An aspartate sits on a helix of chloramphenicol phosphotransferase from Rhizobium leguminosarum, its negative charge exposed among glutamines, small residues and a leucine. The binder is a nanobody, a single antibody domain that reaches its target mainly through three loops, CDR1, CDR2 and CDR3. Both chains are numbered sequentially from their first residue, so antibody numbering schemes do not apply.

Target sequence: MGVRIVLIGFPGVGKLTIAKELSAMVSAKIVDNHWVNNPILRLLDEDGTAPLPKGIWEFTGPVRQTVLDAITAYAPSANFIFTHAGLEGDERSLRTFQQIAGAAEGCDAVLVPVRLL

Starting nanobody: QVQLQESGGGLVQAGGSLKLSCTASGLISIIRRMGWFRQIARKKREFVASIFAISGKTNYLDSVKGRFIISRDDAKNTLYLQMNSLKPEDTAVYYCAAARYYLNPYNPDDYDYWGQGTQVTVSS

Here is the predicted structure of the unmutated complex.
């Protein structure tokens, strides 16, 4: 039975730093949300500061799905740490969390959401 | 992009069995979850069972667990629902559904594609 830790917090709160510490403690691999998003976003923005068309986010979901498919197929019982912005009231942020949670259910993995303040 | 076609419904006596089929066609490689829902009259569609495409993990409505078996044949792109020990309360239109994403398996709004439905009537 694998664990799926989801570190939730705003940019700059230290999500990746904490993920690296947890990864060592629980023998988990990190899936940084930037790994999923940047193949799409960096087509329009070199450093993450430019405004992006709102429709671009419909392309990041399929990339995340592919990563989750690979975990489901080849490492369903392994431990993973996901990073997530978790914007309150944001529909895309909620659907991202739900996508990760649904994949965890498909693996019989334990979902552990952790909000960083 | 994906079409679903149900078959196998009909009239059966209580305690009997039926096997529903759902054949998928089109761009089926994008499907990650399939399921069965049922609907009585104008009520909301009720979750019955689901199966994950990659892991094969199944989920069931509590009242059908142990009586219904969801399965699939990937070579035929067909989803099945074996319904055993049928009760009059199982009478409904049964719908096949498919989803592109690993969202909530119990929520019909998270399924992207739907069949036309097949009637199952269980007489006492």
């Amino acid at each position: 039975m694998g664990v799926r830790i989801v570190l939730i917090g705003f940019p700059g709160v230290g999500k990746l730093t904490i993920a690296k510490e947890l990864s060592a403690m629980v023998s988990a691999k990190i899936v940084d949300n930037h790994w999923v998003n940047n193949p799409i976003l960096r087509l329009l923005d070199e450093d993450g500061t430019a405004p992006l068309p709102k429709g671009i986010w419909e392309f990041t979901g399929p990339v995340r799905q592919t990563v989750l498919d690979a975990i489901t197929a080849y490492a369903p019982s392994a431990n993973f740490i996901f990073t997530h912005a978790g914007l309150e009231g944001d529909e895309r942020s909620l659907r991202t969390f739900q996508q990760i949670a649904g994949a965890a259910e498909g693996c019989d993995a334990v979902l552990v959401p952790v909000r960083l303040l | 992009q994906v079409q679903l076609q149900e078959s196998g419904g009909g009239l059966v006596q209580a305690g009997g069995s039926l096997k529903l089929s759902c054949t998928a066609s089109g761009l089926i490689s994008i499907i990650r979850r399939m399921g069965w829902f049922r609907q009585i009259a104008r009520k909301k569609r009720e979750f019955v069972a689901s199966i994950f495409a990659i892991s094969g993990k199944t989920n069931y409505l509590d009242s059908v667990k142990g009586r219904f078996i969801i399965s699939r044949d990937d070579a035929k792109n067909t989803l099945y629902l074996q319904m055993n020990s049928l009760k009059p309360e199982d009478t409904a239109v049964y719908y096949c559904a498919a989803a592109r994403y690993y969202l909530n398996p119990y929520n019909p709004d998270d399924y992207d594609y739907w069949g036309q439905g097949t009637q199952v009537t269980v007489s006492s």

The aspartate is the target's Asp69, and two binder residues meet it in the starting model. Arg32 in CDR1 forms a salt bridge with it, and Tyr102 in CDR3 hydrogen-bonds to it while lying against Gln65, Leu68, Gly102 and Ala103 of the target. Nearby, CDR2 covers two patches: Ile54 rests on Asp69, Thr72 and Ala73, while Phe52, Ser55, Lys57 and Asn59 gather around the stretch from Glu105 to Asp108. The rest of CDR3 spreads over Gln65, Gln98, Gln99 and Glu105. The structures are models, and every shift in binding described here is computed, not measured at the bench. Each variant is compared with the reference, meaning the best design so far, which at the outset is the starting nanobody.

The first variant carries two mutations, lysine 57 to serine and tyrosine 102 to phenylalanine. In the reference, Lys57 in CDR2 forms a salt bridge with the target's Asp108, hydrogen-bonds to the backbone of Glu105 and lies against Gly106. Tyr102 has the central CDR3 place just described. Together the mutations are predicted to weaken binding severely, and the reference stays. The model finds no dependable placement for either new side chain. Phenylalanine keeps the aromatic ring but has no hydroxyl to hydrogen-bond with Asp69, and serine has no charge to offer Asp108; either loss, or both, may be responsible.

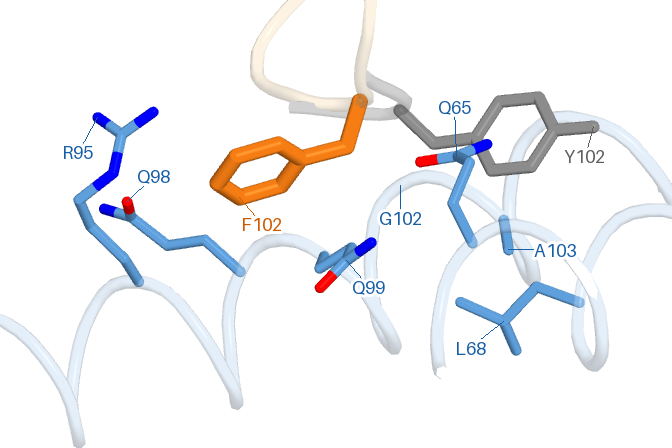
Tyrosine 102 to phenylalanine, laid onto the earlier design's pose, with the old side chain in gray, the new one in orange and target residues, including Gln65, Leu68 and Gln99, in blue. Each close-up shows one of several predicted models, with close polar atoms joined by dashes; a bond that most other predictions lack is treated as absent in the text.

The next variant changes two neighbors in CDR3: tyrosine 101 to asparagine and tyrosine 102 to methionine. Tyr101 lies against the target's Gln65, and Tyr102 fills its site beside Leu68 and Asp69. This pair ranks far lower than the reference, which is kept. Again the new contacts cannot be read with any trust. Both mutations remove an aromatic ring, and methionine also gives up the hydroxyl, so a loss of flat, partly polar surface is a reasonable inference, though the two effects cannot be separated.

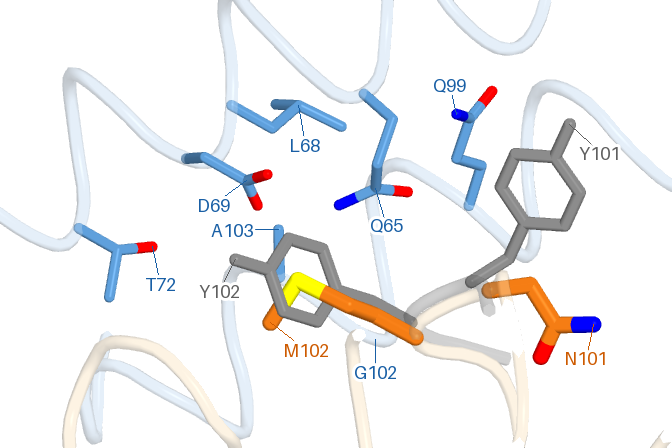
Tyrosine 101 to asparagine and tyrosine 102 to methionine, near target residues Gln65, Leu68 and Asp69.

A single mutation follows in CDR2, isoleucine 54 to leucine. Ile54 sits against Asp69, Thr72 and Ala73, a shallow spot on the target's helix. The change is expected to reduce affinity, plainly but not drastically, and the reference is unchanged. No reliable position emerges for the leucine. The two side chains are equally greasy and contain the same atoms, differing only in where they branch, so the likely issue is shape rather than hydrophobicity.

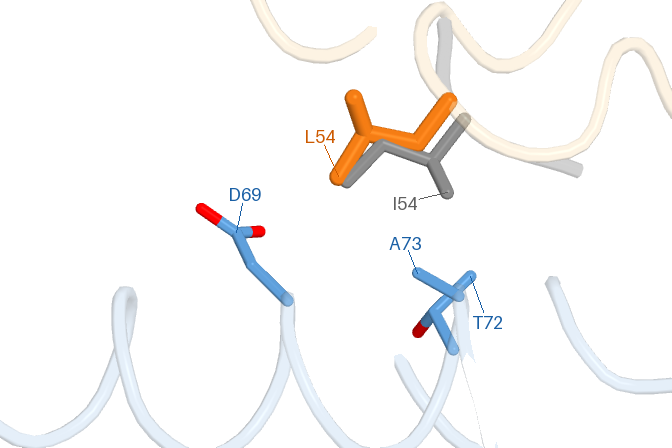
Isoleucine 54 to leucine, beside target residues Asp69, Thr72 and Ala73.

Now arginine 32 to glutamine, in CDR1, is combined with phenylalanine 52 to tryptophan, in CDR2. Arg32 holds the salt bridge to Asp69 and also touches Gln65; Phe52 rests on Glu105 and Gly106. The prediction is strongly deleterious, and the starting design remains the reference. Neither replacement settles into a trustworthy position. Glutamine is polar but uncharged, so it cannot restore the salt bridge; whether the bulkier tryptophan adds to the damage is not something this pair can show.

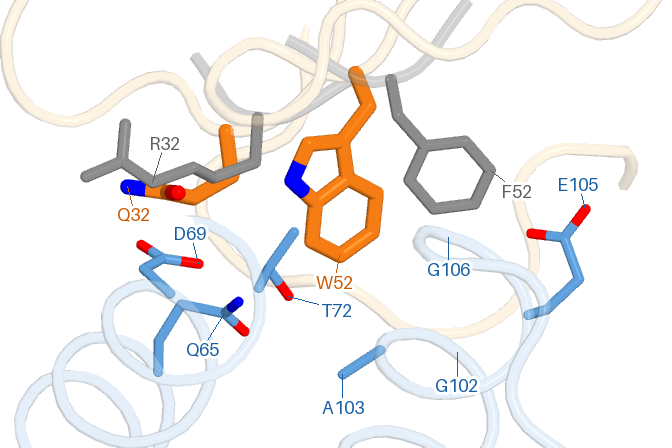
Arginine 32 to glutamine and phenylalanine 52 to tryptophan, near target residues Asp69, Glu105 and Gly106.

At the far side of CDR3, leucine 103 to tyrosine is tried alone. The leucine lies on the target's Gln98 and Gln99. This mutation is predicted to strengthen binding, a clear gain, and the variant becomes the new reference. Tyr103 keeps both glutamines and reaches Arg95 as well. A larger aromatic side chain probably covers more of this polar surface, and an aromatic ring is a good neighbor for an arginine.

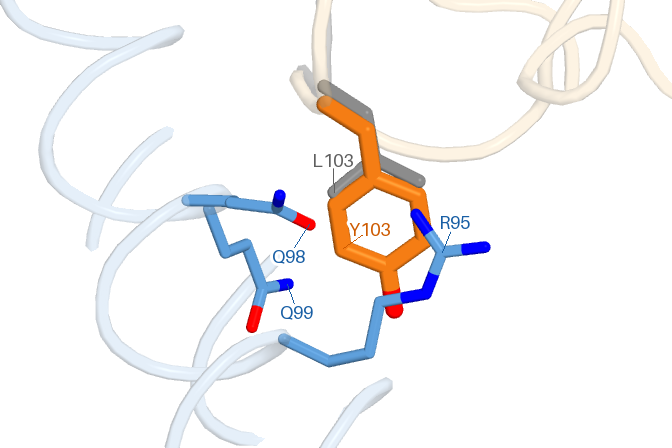
Leucine 103 to tyrosine, with target residues Arg95, Gln98 and Gln99.

With Tyr103 in place, the next variant joins arginine 33 to glycine in CDR1 with tyrosine 102 to arginine in CDR3. Arg33 has only marginal contact with the target's Gly102. Tyr102 still bonds to Asp69 and covers Gln65, Leu68, Gly102 and Ala103. Computed affinity falls by a large margin, so the reference holds. The modelled interface is too uncertain to supply new contacts. An arginine at 102 could in principle attract Asp69, but it lacks the tyrosine's aromatic ring, which may matter more here.

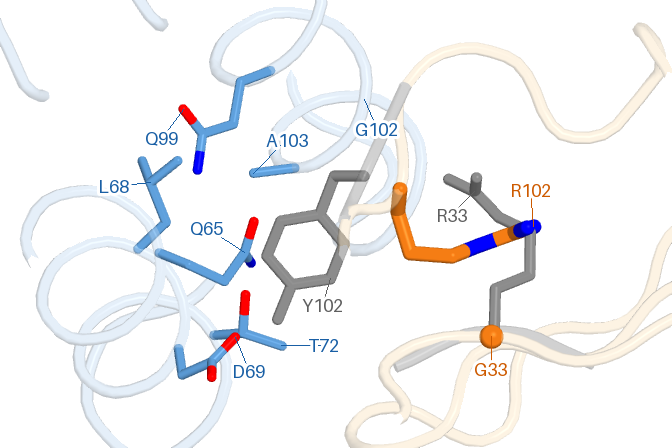
Arginine 33 to glycine and tyrosine 102 to arginine, near target residues Gln65, Leu68 and Asp69.

Two CDR3 positions change next, tyrosine 101 to tryptophan and proline 105 to tyrosine. Tyr101 touches only Gln65 of the target, and Pro105 just grazes Glu105. The pair is predicted to be beneficial, a plain improvement, and it is carried forward as the new reference. Trp101 now spans Gly61, Pro62 and Gln65, and Tyr105 lies properly against Glu105. Elsewhere, Arg33 and Lys57 both gain salt bridges with Glu105, while Phe52 moves off Glu105 and onto Thr72. Greater aromatic surface is the simplest explanation, but the two mutations arrive together and share the credit.

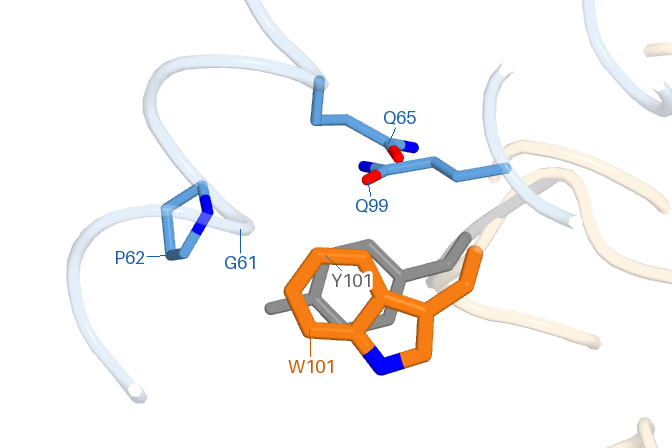
Tyrosine 101 to tryptophan, with target residues Gly61, Pro62, Gln65 and Gln99.

Tyrosine 102 to glutamate is then paired with aspartate 110 to threonine, both in CDR3. Tyr102 keeps its hydrogen bond to Asp69 and its broad contact with the helix, and Asp110 forms a salt bridge with the target's Arg95. A heavy predicted loss follows, leaving the reference as it was. No new contact can be trusted. Glutamate would bring a second negative charge close to Asp69, and threonine cannot pair with Arg95, so charge is a plausible cause at both places.

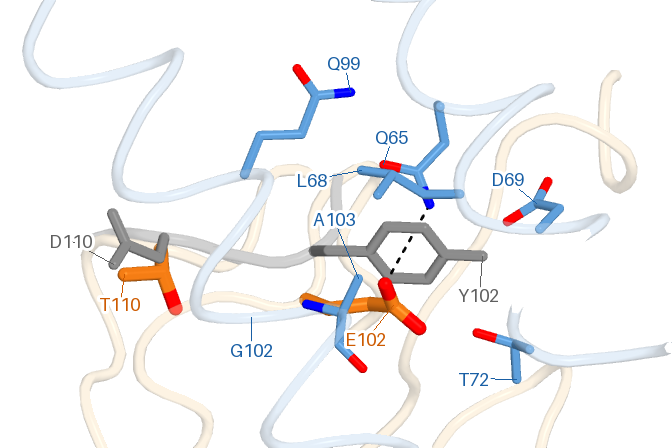
Tyrosine 102 to glutamate and aspartate 110 to threonine, near target residues Gln65, Leu68 and Asp69.

Arginine 33 to glutamine comes alone. In the current reference, Arg33 forms a salt bridge with the target's Glu105. The mutation is predicted to be neutral, and the reference is retained. Gln33 has no lasting contact with the target, and Asn59 loses its hydrogen bond to Glu105; in exchange, Phe52 returns to Glu105 and Tyr102 lies closer on Asp69. The salt bridge therefore seems to contribute little overall, perhaps because these rearrangements offset its loss.

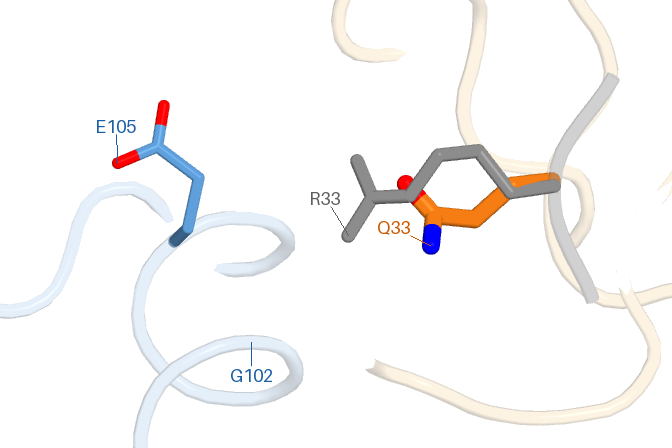
Arginine 33 to glutamine, with target residues Gly102 and Glu105.

In CDR2, phenylalanine 52 to proline is also tested by itself. The phenylalanine rests on Thr72 and Gly106 in the reference. Expected affinity drops, and the variant is set aside. Pro52 only brushes Gly106. Ile54 loses Asp69, and the hydrogen bonds from Ser55 and Lys57 to the target's backbone disappear, although Tyr102 gains contact with Asp69. Proline is smaller and not aromatic, and its rigid ring may also disturb the loop that positions its neighbors.

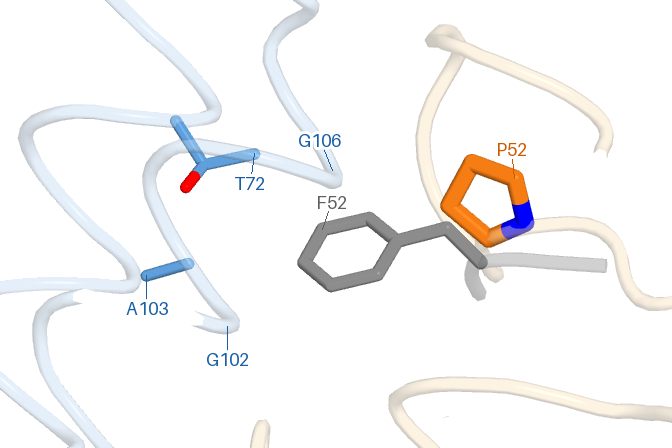
Phenylalanine 52 to proline, with target residues Thr72, Gly102, Ala103 and Gly106.

Another double variant combines arginine 32 to tyrosine with tyrosine 102 to arginine, so that the two residues meeting Asp69 trade identities. Arg32 supplies the salt bridge and Tyr102 the hydrogen bond. The swap ranks far below the reference, which does not change. Its contacts cannot be resolved with confidence. The same two kinds of side chain are present, so it appears that each is needed in its own place, not merely somewhere near the aspartate.

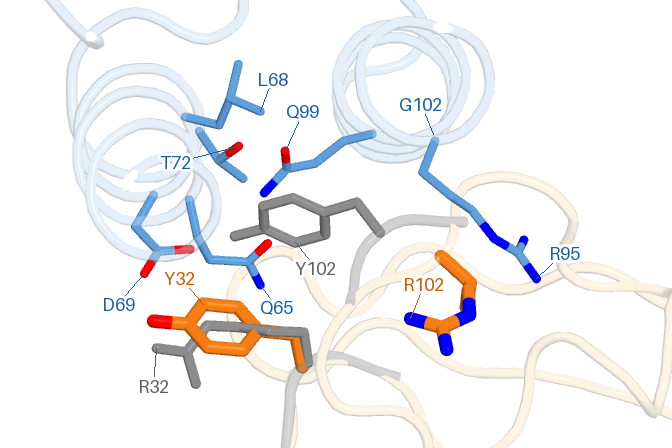
Arginine 32 to tyrosine and tyrosine 102 to arginine, laid onto the earlier design's pose, near target residues Gln65, Leu68 and Asp69.

Phenylalanine 52 to isoleucine and asparagine 59 to tyrosine are made together in CDR2. Phe52 covers Thr72 and Gly106; Asn59 hydrogen-bonds to Glu105. The combination is predicted to weaken binding greatly, and the reference remains. Ile52 keeps Gly106 but not Thr72. Tyr59 retains the hydrogen bond and adds surface contact with Glu105, and Arg32 picks up Gln65, yet Ser55 loses its bond to the backbone of Gly106 and Lys57 has less contact with Glu105. The smaller, non-aromatic residue at 52 may be part of the cause, but these contacts do not fully explain so large a drop.

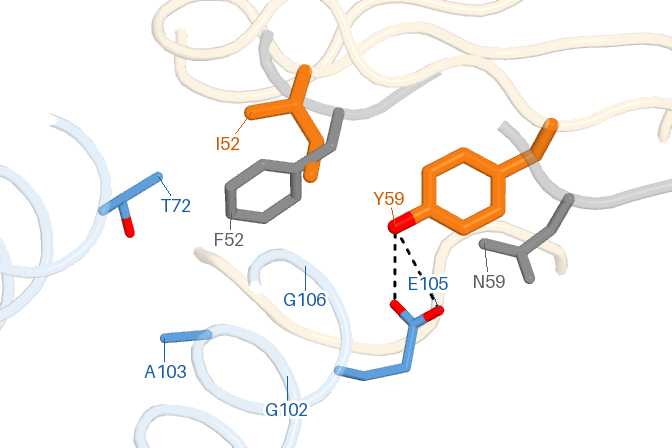
Phenylalanine 52 to isoleucine and asparagine 59 to tyrosine, near target residues Thr72, Glu105 and Gly106.

Arginine 33 to methionine, in CDR1, now accompanies alanine 53 to valine, in CDR2. Arg33 has its salt bridge with Glu105; Ala53 has no steady contact with the target. Together they are predicted to enhance affinity, a plain gain, and the variant becomes the reference. Neither Met33 nor Val53 holds a steady contact. Phe52 moves from Thr72 back to Glu105, Tyr102 gains contact with Asp69, and Asn59 loses its hydrogen bond. Much the same shifts accompany glutamine at 33 without a gain, so the contacts leave the improvement unexplained, and it cannot be assigned to either mutation.

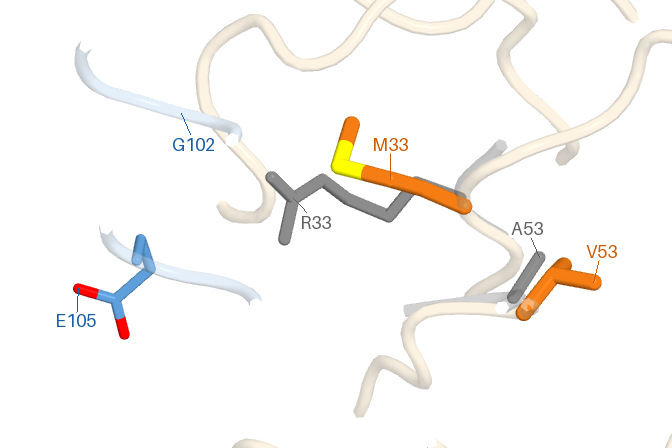
Arginine 33 to methionine and alanine 53 to valine, near target residues Gly102 and Glu105.

The following variant has phenylalanine 52 to glutamine and lysine 57 to asparagine. Phe52 lies on Glu105 and Gly106, while Lys57 forms salt bridges with both Glu105 and Asp108 and hydrogen-bonds to the backbone of Glu105. The pair is predicted to be deleterious, to a moderate degree, and is not adopted. Asn57 still hydrogen-bonds to Glu105 and its backbone, and Asn59 regains a bond there, but Gln52 makes only slight contact with Thr72 and Gly106. Loss of the lysine's positive charge beside two acids is a likely contributor, alongside the loss of the ring at 52.

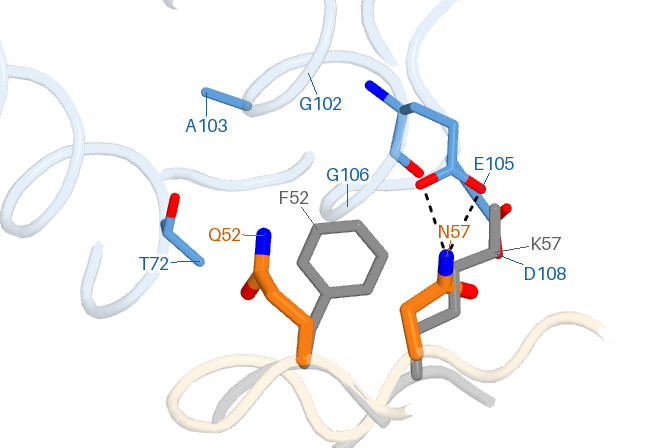
Phenylalanine 52 to glutamine and lysine 57 to asparagine, near target residues Glu105, Gly106 and Asp108.

Serine 55 to tryptophan is a single CDR2 mutation. The small serine hydrogen-bonds to the backbone of Gly106. The variant ranks lower than the reference, which stands. Trp55 gives up that bond and spreads over Pro76, Cys107 and Asp108, while Tyr102 gains Gln99. More contact surface does not bring better predicted binding here, possibly because a compact polar residue suits this tight spot better than a bulky one.

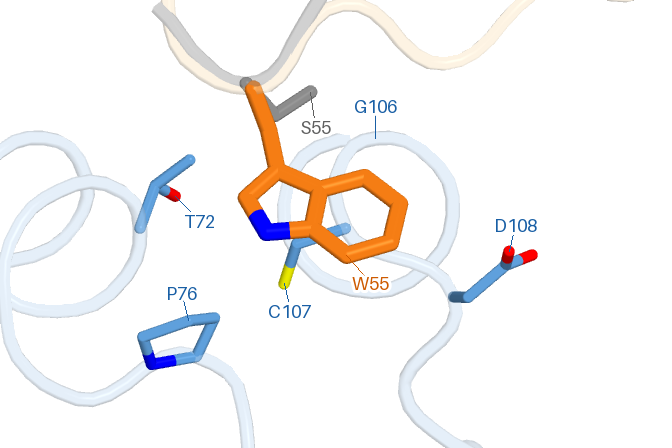
Serine 55 to tryptophan, with target residues Pro76, Gly106, Cys107 and Asp108.

Isoleucine 28 to threonine, in CDR1, is joined to tyrosine 103 to leucine, in CDR3. Ile28 has no steady contact with the target, whereas Tyr103 covers Arg95, Gln98 and Gln99. A predicted loss results, and the reference is kept. Thr28 also stays clear of the target, and Leu103 keeps only Gln98. The reduced reach of leucine is the likelier reason, in line with the earlier gain from tyrosine, although position 28 is not ruled out.

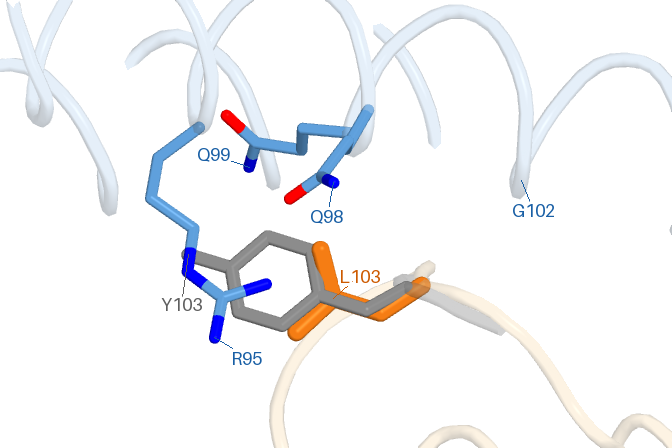
Tyrosine 103 to leucine, with target residues Arg95, Gln98 and Gln99.

The Asp69 pair changes again, with arginine 32 to lysine and tyrosine 102 to aspartate. Arg32 holds the salt bridge; Tyr102 lies across the helix and hydrogen-bonds to the same acid. Binding is predicted to weaken drastically, and the reference is untouched. The new side chains have no position worth interpreting. Lysine preserves the positive charge, but aspartate places a negative one near Asp69, where repulsion is likely.

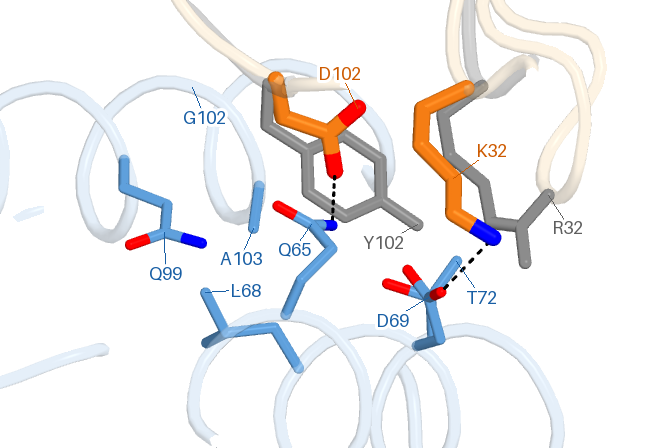
Arginine 32 to lysine and tyrosine 102 to aspartate, near target residues Gln65, Leu68 and Asp69.

Tyrosine 102 to lysine is tested with nothing else changed. The tyrosine touches Gln65, Leu68, Asp69, Gly102 and Ala103 and keeps its hydrogen bond to Asp69. The mutation is predicted to be severely deleterious, and the reference survives intact. No dependable new contacts appear. Lysine carries a charge opposite to that of Asp69, yet this does not seem to make up for the lost aromatic ring.

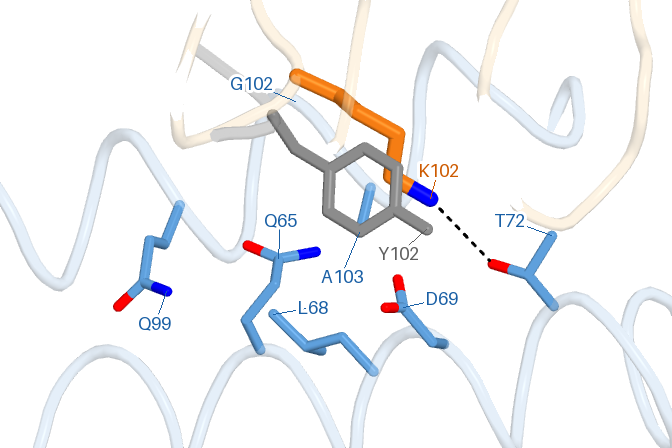
Tyrosine 102 to lysine, near target residues Gln65, Leu68 and Asp69.

The best design overall is therefore the variant that brought in Met33 and Val53, which also carries Trp101, Tyr103 and Tyr105. It is predicted to bind far more strongly than the starting nanobody.

Best design: QVQLQESGGGLVQAGGSLKLSCTASGLISIIRMMGWFRQIARKKREFVASIFVISGKTNYLDSVKGRFIISRDDAKNTLYLQMNSLKPEDTAVYYCAAARWYYNYYNPDDYDYWGQGTQVTVSS

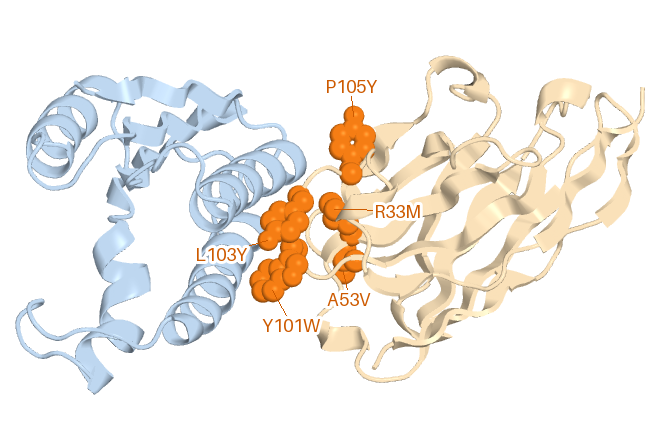
The whole final complex, with the target in pale blue, the binder in pale orange and the side chains that differ from the start as orange spheres.

What the predictions favor on this target is an aromatic CDR3 laid over a polar helical surface, held in place by a few well-placed charges. Tyr102 is the clearest anchor: phenylalanine, methionine, arginine, glutamate, aspartate and lysine all rank far lower there, and lysine does so alone, so both the ring and the hydroxyl appear worth keeping. Arg32 should probably stay to pair with Asp69, though each of its replacements was tested alongside another mutation. Position 103 favors tyrosine over leucine, to span Arg95, Gln98 and Gln99. Tryptophan at 101 and tyrosine at 105 are favored as a pair, and Asp110 is a sensible partner for Arg95, though it was never tested alone.

In CDR2, the predictions favor phenylalanine at 52, where proline alone is worse and tryptophan, isoleucine and glutamine all sit in weaker pairs. They also favor isoleucine over leucine at 54 and a small serine over tryptophan at 55. A positive lysine at 57 suits Glu105 and Asp108, with the caution that it too was changed only in company. Position 33 is more forgiving: its salt bridge with Glu105 seems dispensable, and methionine is acceptable beside valine at 53. The main things to avoid are extra negative charge near Asp69, loss of the ring at 102, and the assumption that a bulkier side chain or one more salt bridge must help.